Mutating a minibinder against an Azospirillum sulfurtransferase

The target is a sulfurtransferase from Azospirillum.

Target sequence: MKAGDVPLHDTRAPEQFTGAVKSPQARVPGTIPGAAHLELTAFYSAADHRFQDPDAIRALAAQAGIPADGGPITFCNTGHQASVSWFALSELAGLPGVRLYDGSMSEWTADPAHPVQTGVEPGAKGGVRTGGGAAG

Starting binder sequence: GYNEKLVRRFVKNPKLLRKYFKRRYRRYAKKNGISYKKARDKYKKYYYPIMDQLEYLKEKLGL

Here is the predicted structure of the unmutated complex.
């Protein structure tokens, strides 16, 4: 498997994805470089105990940059929260080949040779706009 | 649009999902030097949303 060939999905809250907040389970703040951000609460409501419909989950995944032909590796801080995202993407939305990175950020950041990225806005691929008005 | 084949698999054999989560609790307990029970108690809250959805779909799909 080539570096950068496998889509990554960070299912944590936006502030952990950007690195503004560090999980106690991670050595340093940030995300795995290149990861798409789609937080669990975008498609699962704990208050209602319900997931979004499959079409809505697929649309959210597409907006986050997760490929429609599947294959993402979903992760969080310790792998457990991402199990819910795996279920939503794999079993509800039907994306093929969805996998879970058990170690997640706890394992990833424990090795200082592993790169982390901070400062990526959650909507950066989805049309974050600035006052500068730059196209694209 | 649900993936009915995969949903039926878990509804018909809930032990598959339970086995999947048990493996994760064991790995986490070992990695963090804590008991299996402590790992399970901390993270079992992520198992229940999946079970709730499967029960809902079982009723909705007539399985």
């Amino acid at each position: 498997m080539k570096a950068g060939d496998v889509p990554l999905h960070d299912t944590r809250a936006p502030e952990q994805f950007t690195g503004a907040v560090k999980s106690p389970q991670a050595r340093v703040p940030g995300t795995i470089p290149g990861a798409a951000h789609l937080e669990l609460t975008a498609f699962y409501s704990a208050a209602d105990h319900r997931f979004q419909d499959p079409d809505a989950i697929r649309a959210l995944a597409a907006q986050a940059g997760i490929p429609a032909d599947g294959g993402p590796i979903t992760f969080c801080n310790t792998g457990h929260q991402a199990s819910v995202s795996w279920f939503a993407l794999s079993e509800l939305a039907g994306l093929p080949g969805v996998r879970l990175y058990d170690g997640s950020m706890s394992e990833w950041t424990a090795d200082p040779a592993h790169p982390v990225q901070t400062g990526v806005e959650p909507g950066a691929k989805g049309g974050v706009r600035t006052g500068g008005g730059a196209a694209g | 649009g649900y993936n009915e084949k995969l949903v039926r698999r878990f509804v018909k054999n809930p032990k598959l999902l339970r086995k999947y989560f048990k493996r994760r609790y064991r790995r986490y307990a070992k990695k963090n030097g804590i008991s299996y029970k402590k790992a399970r108690d901390k993270y079992k809250k992520y198992y229940y949303p999946i079970m709730d959805q499967l029960e809902y779909l079982k009723e909705k799909l007539g399985l």

All structures and binding effects described here are computed predictions, not experimental measurements.

Relative to the starting design, P49I in the binder's third helix is predicted to favor complex formation. The proline rests against target Y44, whereas isoleucine keeps that contact and also reaches target F51 and V84. A branched, nonpolar side chain probably fills this hydrophobic patch more fully, and removing proline may also suit the helix. Elsewhere, binder R24 gains a hydrogen bond to the backbone of target T78, while binder D52 loses one to target H49. This variant becomes the running best.

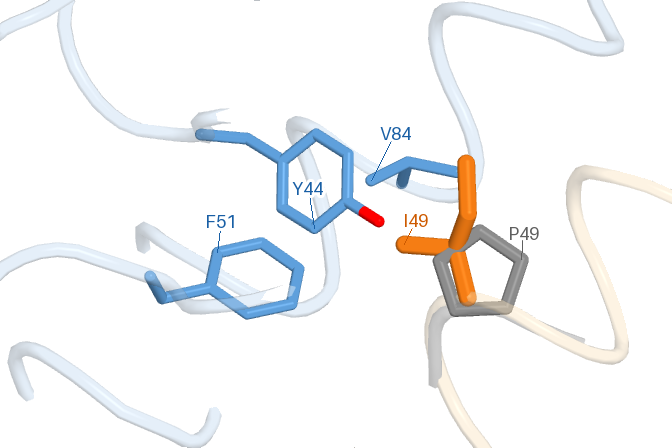
P49I beside target Y44, F51 and V84, with the old side chain in gray, the new one in orange and target residues in blue. Throughout, dashed lines are the polar contacts of just the one model drawn; the description keeps to bonds found in a majority of the models.

Y46W with I49Q, both in the third helix, is predicted to leave affinity about the same. Tryptophan lies against target H80, Q81 and V84, as the tyrosine does, but glutamine only grazes target Y44 and V84. The binder also shifts, and its Y2 gains a hydrogen bond to the backbone of target F51. Gains and losses may cancel, though the two mutations cannot be judged separately. Neither is kept.

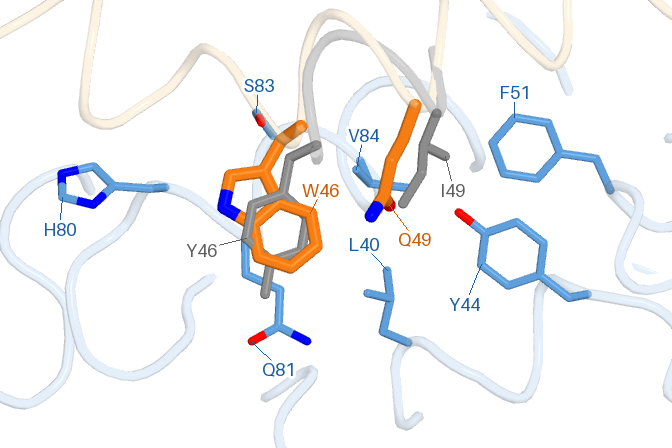
Y46W and I49Q with target L40, Y44, F51, H80, Q81, S83 and V84.

Adding Y20F and I49E to the binder is expected to make binding weaker. In the second helix, phenylalanine meets target W86, where tyrosine only brushes target S83 and L100. Glutamate hydrogen-bonds to target Y44 and H49 but gives up isoleucine's packing against target F51 and V84. Putting a charge on that hydrophobic patch is a plausible cost, although this pair alone cannot assign blame. The running best is unchanged.

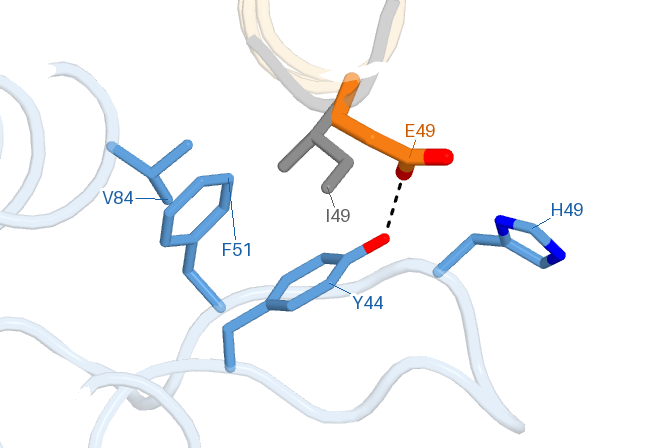
I49E with target Y44, H49, F51 and V84.

For the I50Y variant, the predicted verdict is a greatly impaired binder. Isoleucine at this third-helix position sits against target V84 and F87, and with tyrosine the binder cannot be placed reliably on the target. There are thus no new contacts to interpret, but the long aromatic side chain may be too big for the space. The binder keeps I50.

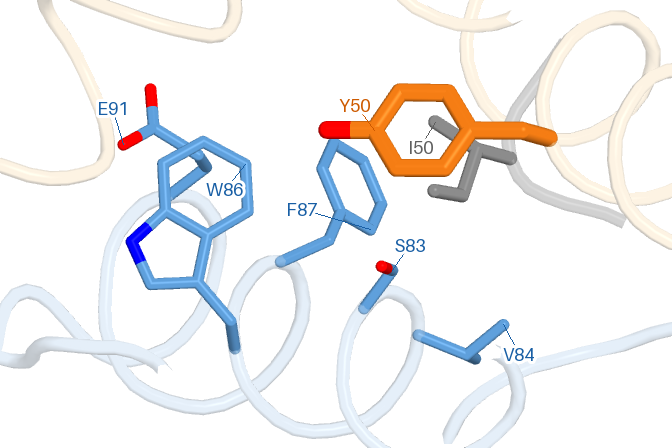
I50Y, laid onto the earlier design's pose, with target S83, V84, W86, F87 and E91.

Relative to the running best, Q53R in the third helix is predicted to disfavor complex formation. Arginine touches the same target residues as glutamine, F51, F87 and L92, but binder Y56 loses its contact with target R50, and binder R24 loses contacts with target T78 and G79. A positive charge may be unwelcome on a nonpolar surface so near target R50. The mutation is dropped.

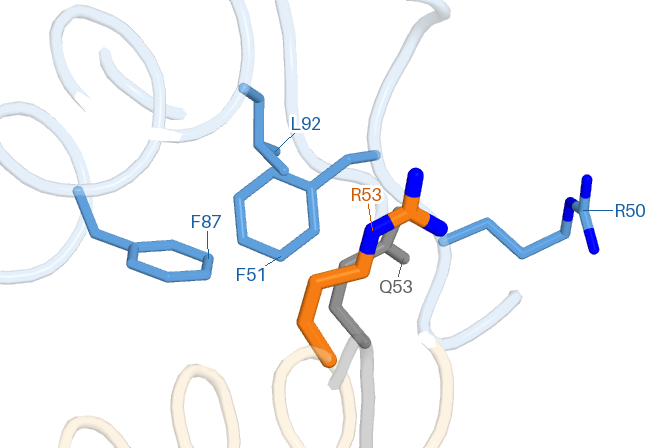
Q53R with target R50, F51, F87 and L92.

I50W sharply diminishes predicted affinity. With tryptophan replacing the isoleucine that lies against target V84 and F87, no dependable bound arrangement emerges. Tyrosine behaves the same way, which strengthens the inference that this site has no room for a large ring. Extra hydrophobic surface helps only where it fits, and I50 stays.

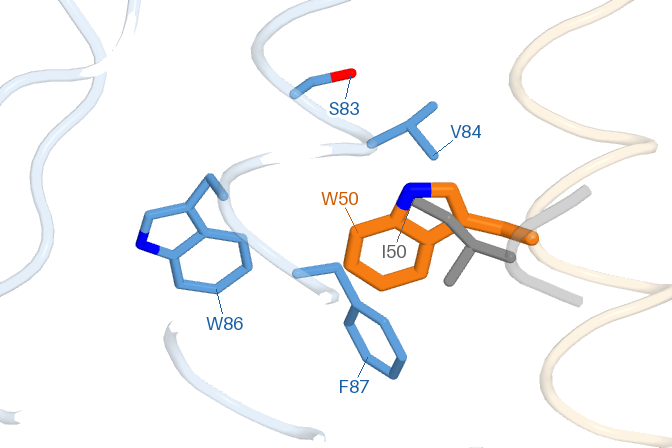
I50W with target S83, V84, W86 and F87.

Adding Q53Y to the binder should make little difference to modelled binding. Tyrosine retains the contacts with target F51, F87 and L92 and extends to target R50. Meanwhile, binder F10 loses contact with target W86, and binder R24 loses hydrogen bonds to the target backbone. Since a bulky neutral residue is tolerated here, arginine's problem seems more likely to be charge than size. The running best retains Q53.

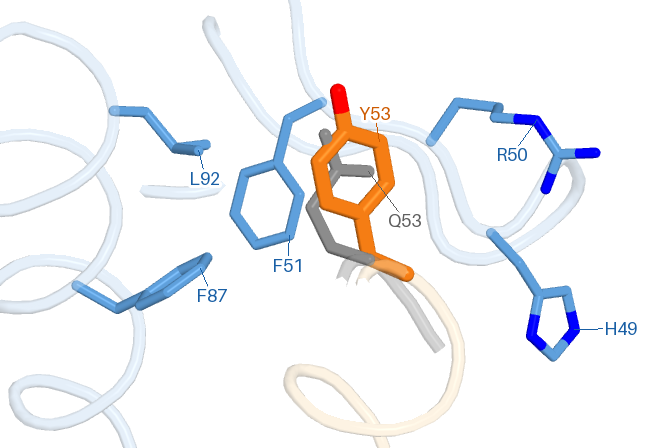
Q53Y with target H49, R50, F51, F87 and L92.

For the variant combining F10M and L54D, the computed verdict is a severely impaired binder. In the running best, F10 in the first helix leans on target W86 and E91, and L54 in the third leans on target F87. The variant has no trustworthy placement on the target. Pressing a charged aspartate against an aromatic ring could be costly, as could losing the binder's own ring at position 10. Both mutations are discarded.

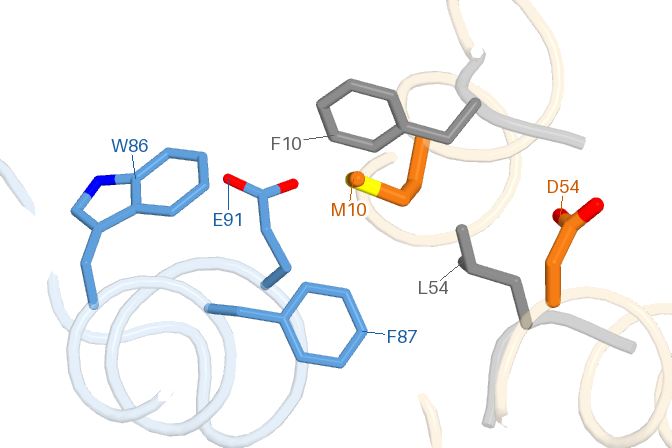
F10M and L54D with target W86, F87 and E91.

Relative to the running best, L6K with F10Y is predicted to strongly favor complex formation. The original leucine and phenylalanine, a turn apart in the first helix, both touch target E91 but offer its carboxylate no polar partner. Lysine and tyrosine preserve that packing while adding a salt bridge and a hydrogen bond, respectively. Satisfying this acidic side chain probably explains the gain, though neither mutation can claim it alone. Other contacts also change, including a gained salt bridge between binder K31 and target E107. Both mutations join P49I in the running best.

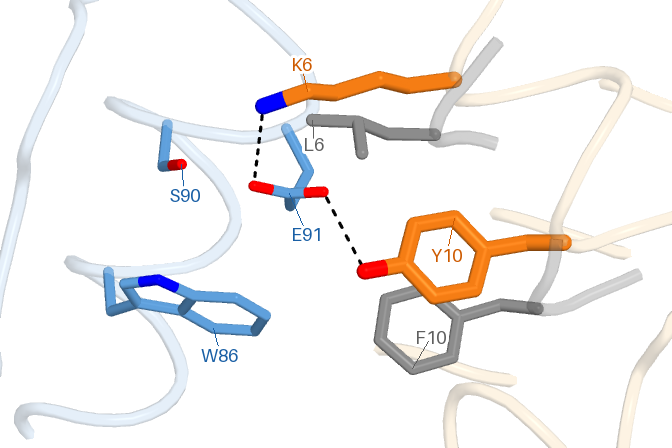
L6K and F10Y with target W86, S90 and E91.

Q53E is predicted to leave affinity essentially intact. Glutamate forms a salt bridge with target R50 and stays against target F51, but it lacks glutamine's contact with target F87. The attraction may be offset by the lost packing and the cost of stripping water from charged groups, so a new salt bridge need not be a net gain. The mutation is not carried forward.

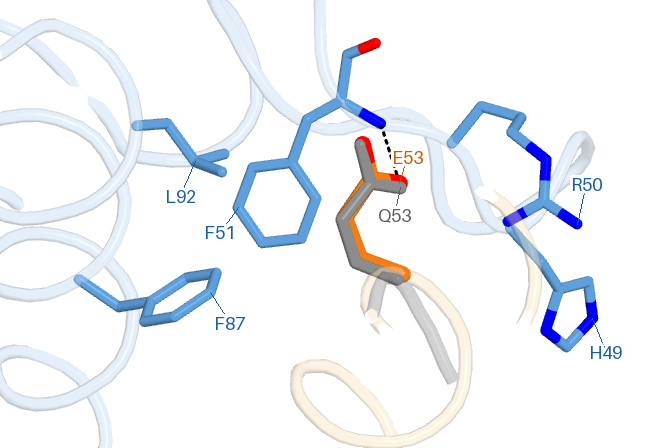
Q53E with target H49, R50, F51, F87 and L92.

Adding Y20F alone to the running best is expected to make binding tighter. Tyrosine at this second-helix position now touches target W86, and phenylalanine touches both W86 and S83. Removing the hydroxyl probably lets the ring settle better against this surface. Nearby, binder R27 switches its salt bridge from target D102 to E107, and binder K31 loses its own to that glutamate. The result points toward I49E as the liability in the earlier pairing, although the rest of the binder has since changed. Y20F is carried forward.

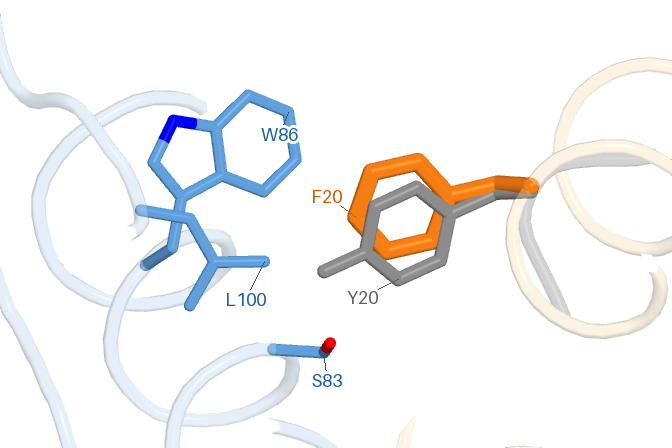
Y20F, with the old binder laid onto the new pose, beside target S83, W86 and L100.

For the variant with F21Q and R24Q, both in the second helix, the predicted verdict is an impaired binder. Phenylalanine 21 rests on target S83, which its replacement hardly reaches. Glutamine 24 hydrogen-bonds to target D102 and the backbone of target G79, but lacks arginine's salt bridge to D102 and its packing on target L100. Binder F20 also loses contact with target W86. Reduced packing and lost charge pairing could each contribute, and neither mutation is kept.

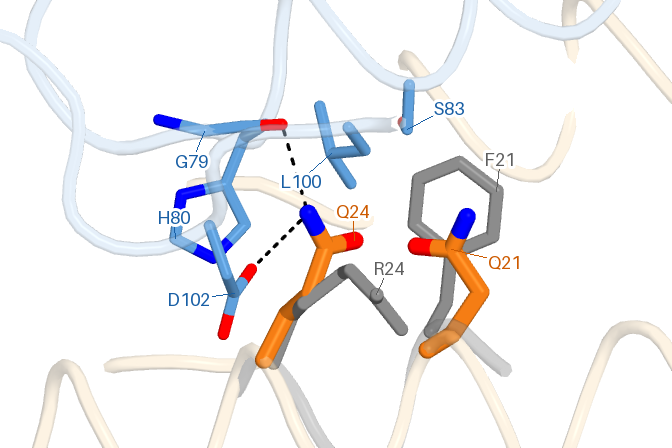
R24Q and F21Q with target G79, H80, S83, L100 and D102.

Relative to the running best, N32L in the second helix is computed to disfavor complex formation. Asparagine and leucine both merely skim target Q25, so their direct contacts do not explain the result. Binder Y28, however, loses its hydrogen bond and packing with target Q25, which suggests an indirect effect. The binder keeps N32.

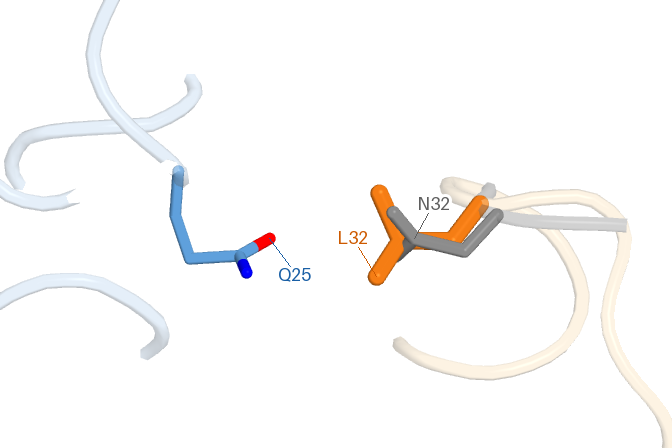
N32L with target Q25.

I50G greatly diminishes modelled affinity. With no side chain, glycine loses the contact with target V84 and scarcely meets target F87. It probably leaves a cavity, and its flexibility may loosen the third helix. Contacts gained elsewhere, such as binder L17 against target F87, do not compensate. Position 50 appears sensitive to too little bulk as well as too much, and isoleucine remains.

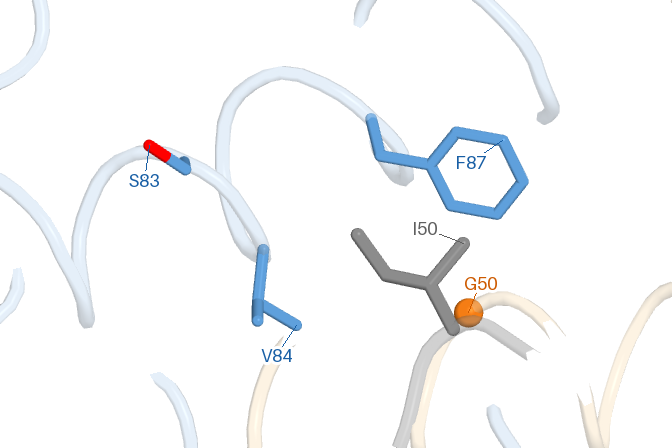
I50G with target S83, V84 and F87.

Adding R27H to the binder is predicted to make binding weaker. From the second helix, arginine lies along target D102 and forms a salt bridge with target E107, while histidine makes no lasting contact. Being shorter and mostly uncharged at neutral pH, histidine is probably a poor match for this acidic patch. Binder Y28 also lets go of target Q25. The running best keeps R27.

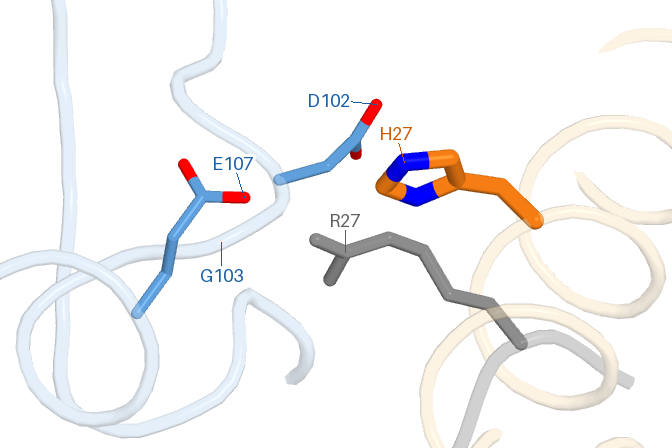
R27H with target D102, G103 and E107.

For the variant pairing I50A with Y56I, the computed verdict is a heavily impaired binder. Alanine still touches target F87 but falls short of target V84. Farther along the third helix, isoleucine 56 maintains tyrosine's contact with target R50. Underfilling position 50 would agree with the glycine result, though a cost from Y56I cannot be excluded. Neither mutation is adopted.

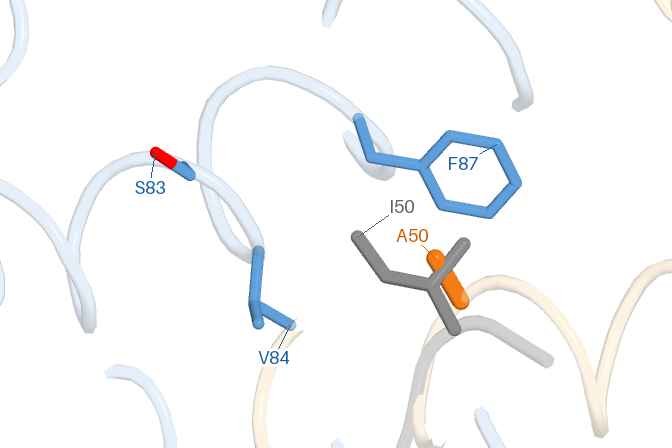
I50A with target S83, V84 and F87.

Relative to the running best, R24Y is predicted to strongly disfavor complex formation. Tyrosine looks well connected, hydrogen-bonding to the target backbone at T78 and H80 and lying against target G79, H80 and D102. Yet it gives up arginine's salt bridge with target D102 and its contact with target L100. As in the variant containing R24Q, binder R27 picks up a salt bridge to D102 without rescuing the design. A long, positively charged side chain seems to matter at position 24 itself, and R24 stays.

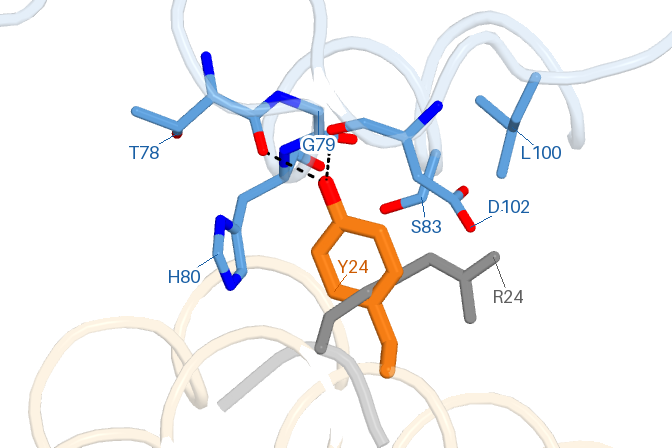
R24Y with target T78, G79, H80, S83, L100 and D102.

K6Y with F20I is expected to diminish affinity by a wide margin. Tyrosine 6 still touches target E91 but cannot form lysine's salt bridge, and isoleucine 20 holds no stable contact where phenylalanine meets target S83 and W86. Binder R9 forms a salt bridge with target E91, apparently without making up the difference. Either loss, or both, could be responsible, and the pair is set aside.

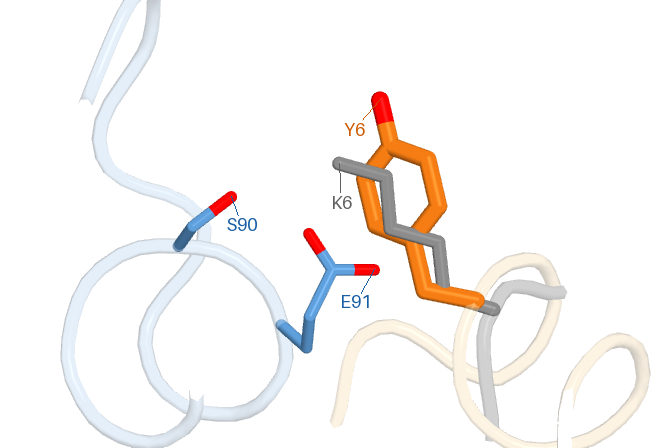
K6Y with target S90 and E91.

The best design overall carries L6K, F10Y, Y20F and P49I. It is predicted to bind far better than the starting design, and its interface is modelled with confidence.

Final binder sequence: GYNEKKVRRYVKNPKLLRKFFKRRYRRYAKKNGISYKKARDKYKKYYYIIMDQLEYLKEKLGL

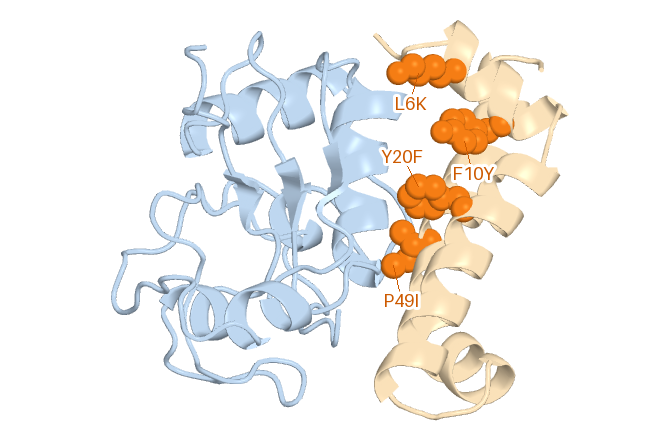
The whole final complex, with the target in pale blue, the binder in pale orange and the side chains that differ from the start as orange spheres.

For this target, the predictions favor a closely fitted hydrophobic center flanked by partners for acidic residues. On the binder's third helix, I49 covers target Y44, F51 and V84, I50 fits against target V84 and F87, and L54 adds to the packing on F87. These sites appear to want medium-sized aliphatic side chains. On the second helix, phenylalanine is favored at position 20, facing target S83 and W86, while binder Y25, Y28, Y43 and Y46 gather around target H80.

At the flanks, the predictions favor binder K6 and Y10 together, offering a positive charge and a hydrogen-bond donor to target E91, and arginines at binder positions 24 and 27 for target D102 and E107. Binder position 53 is more permissive, accepting glutamine, tyrosine or glutamate. The predictions argue against large rings or very small residues at binder position 50, arginine at 53, leucine at 32, and loss of the positive charge at 24 or 27. Acidic residues at binder positions 49 and 54 also look best avoided, though that evidence comes only from paired mutations.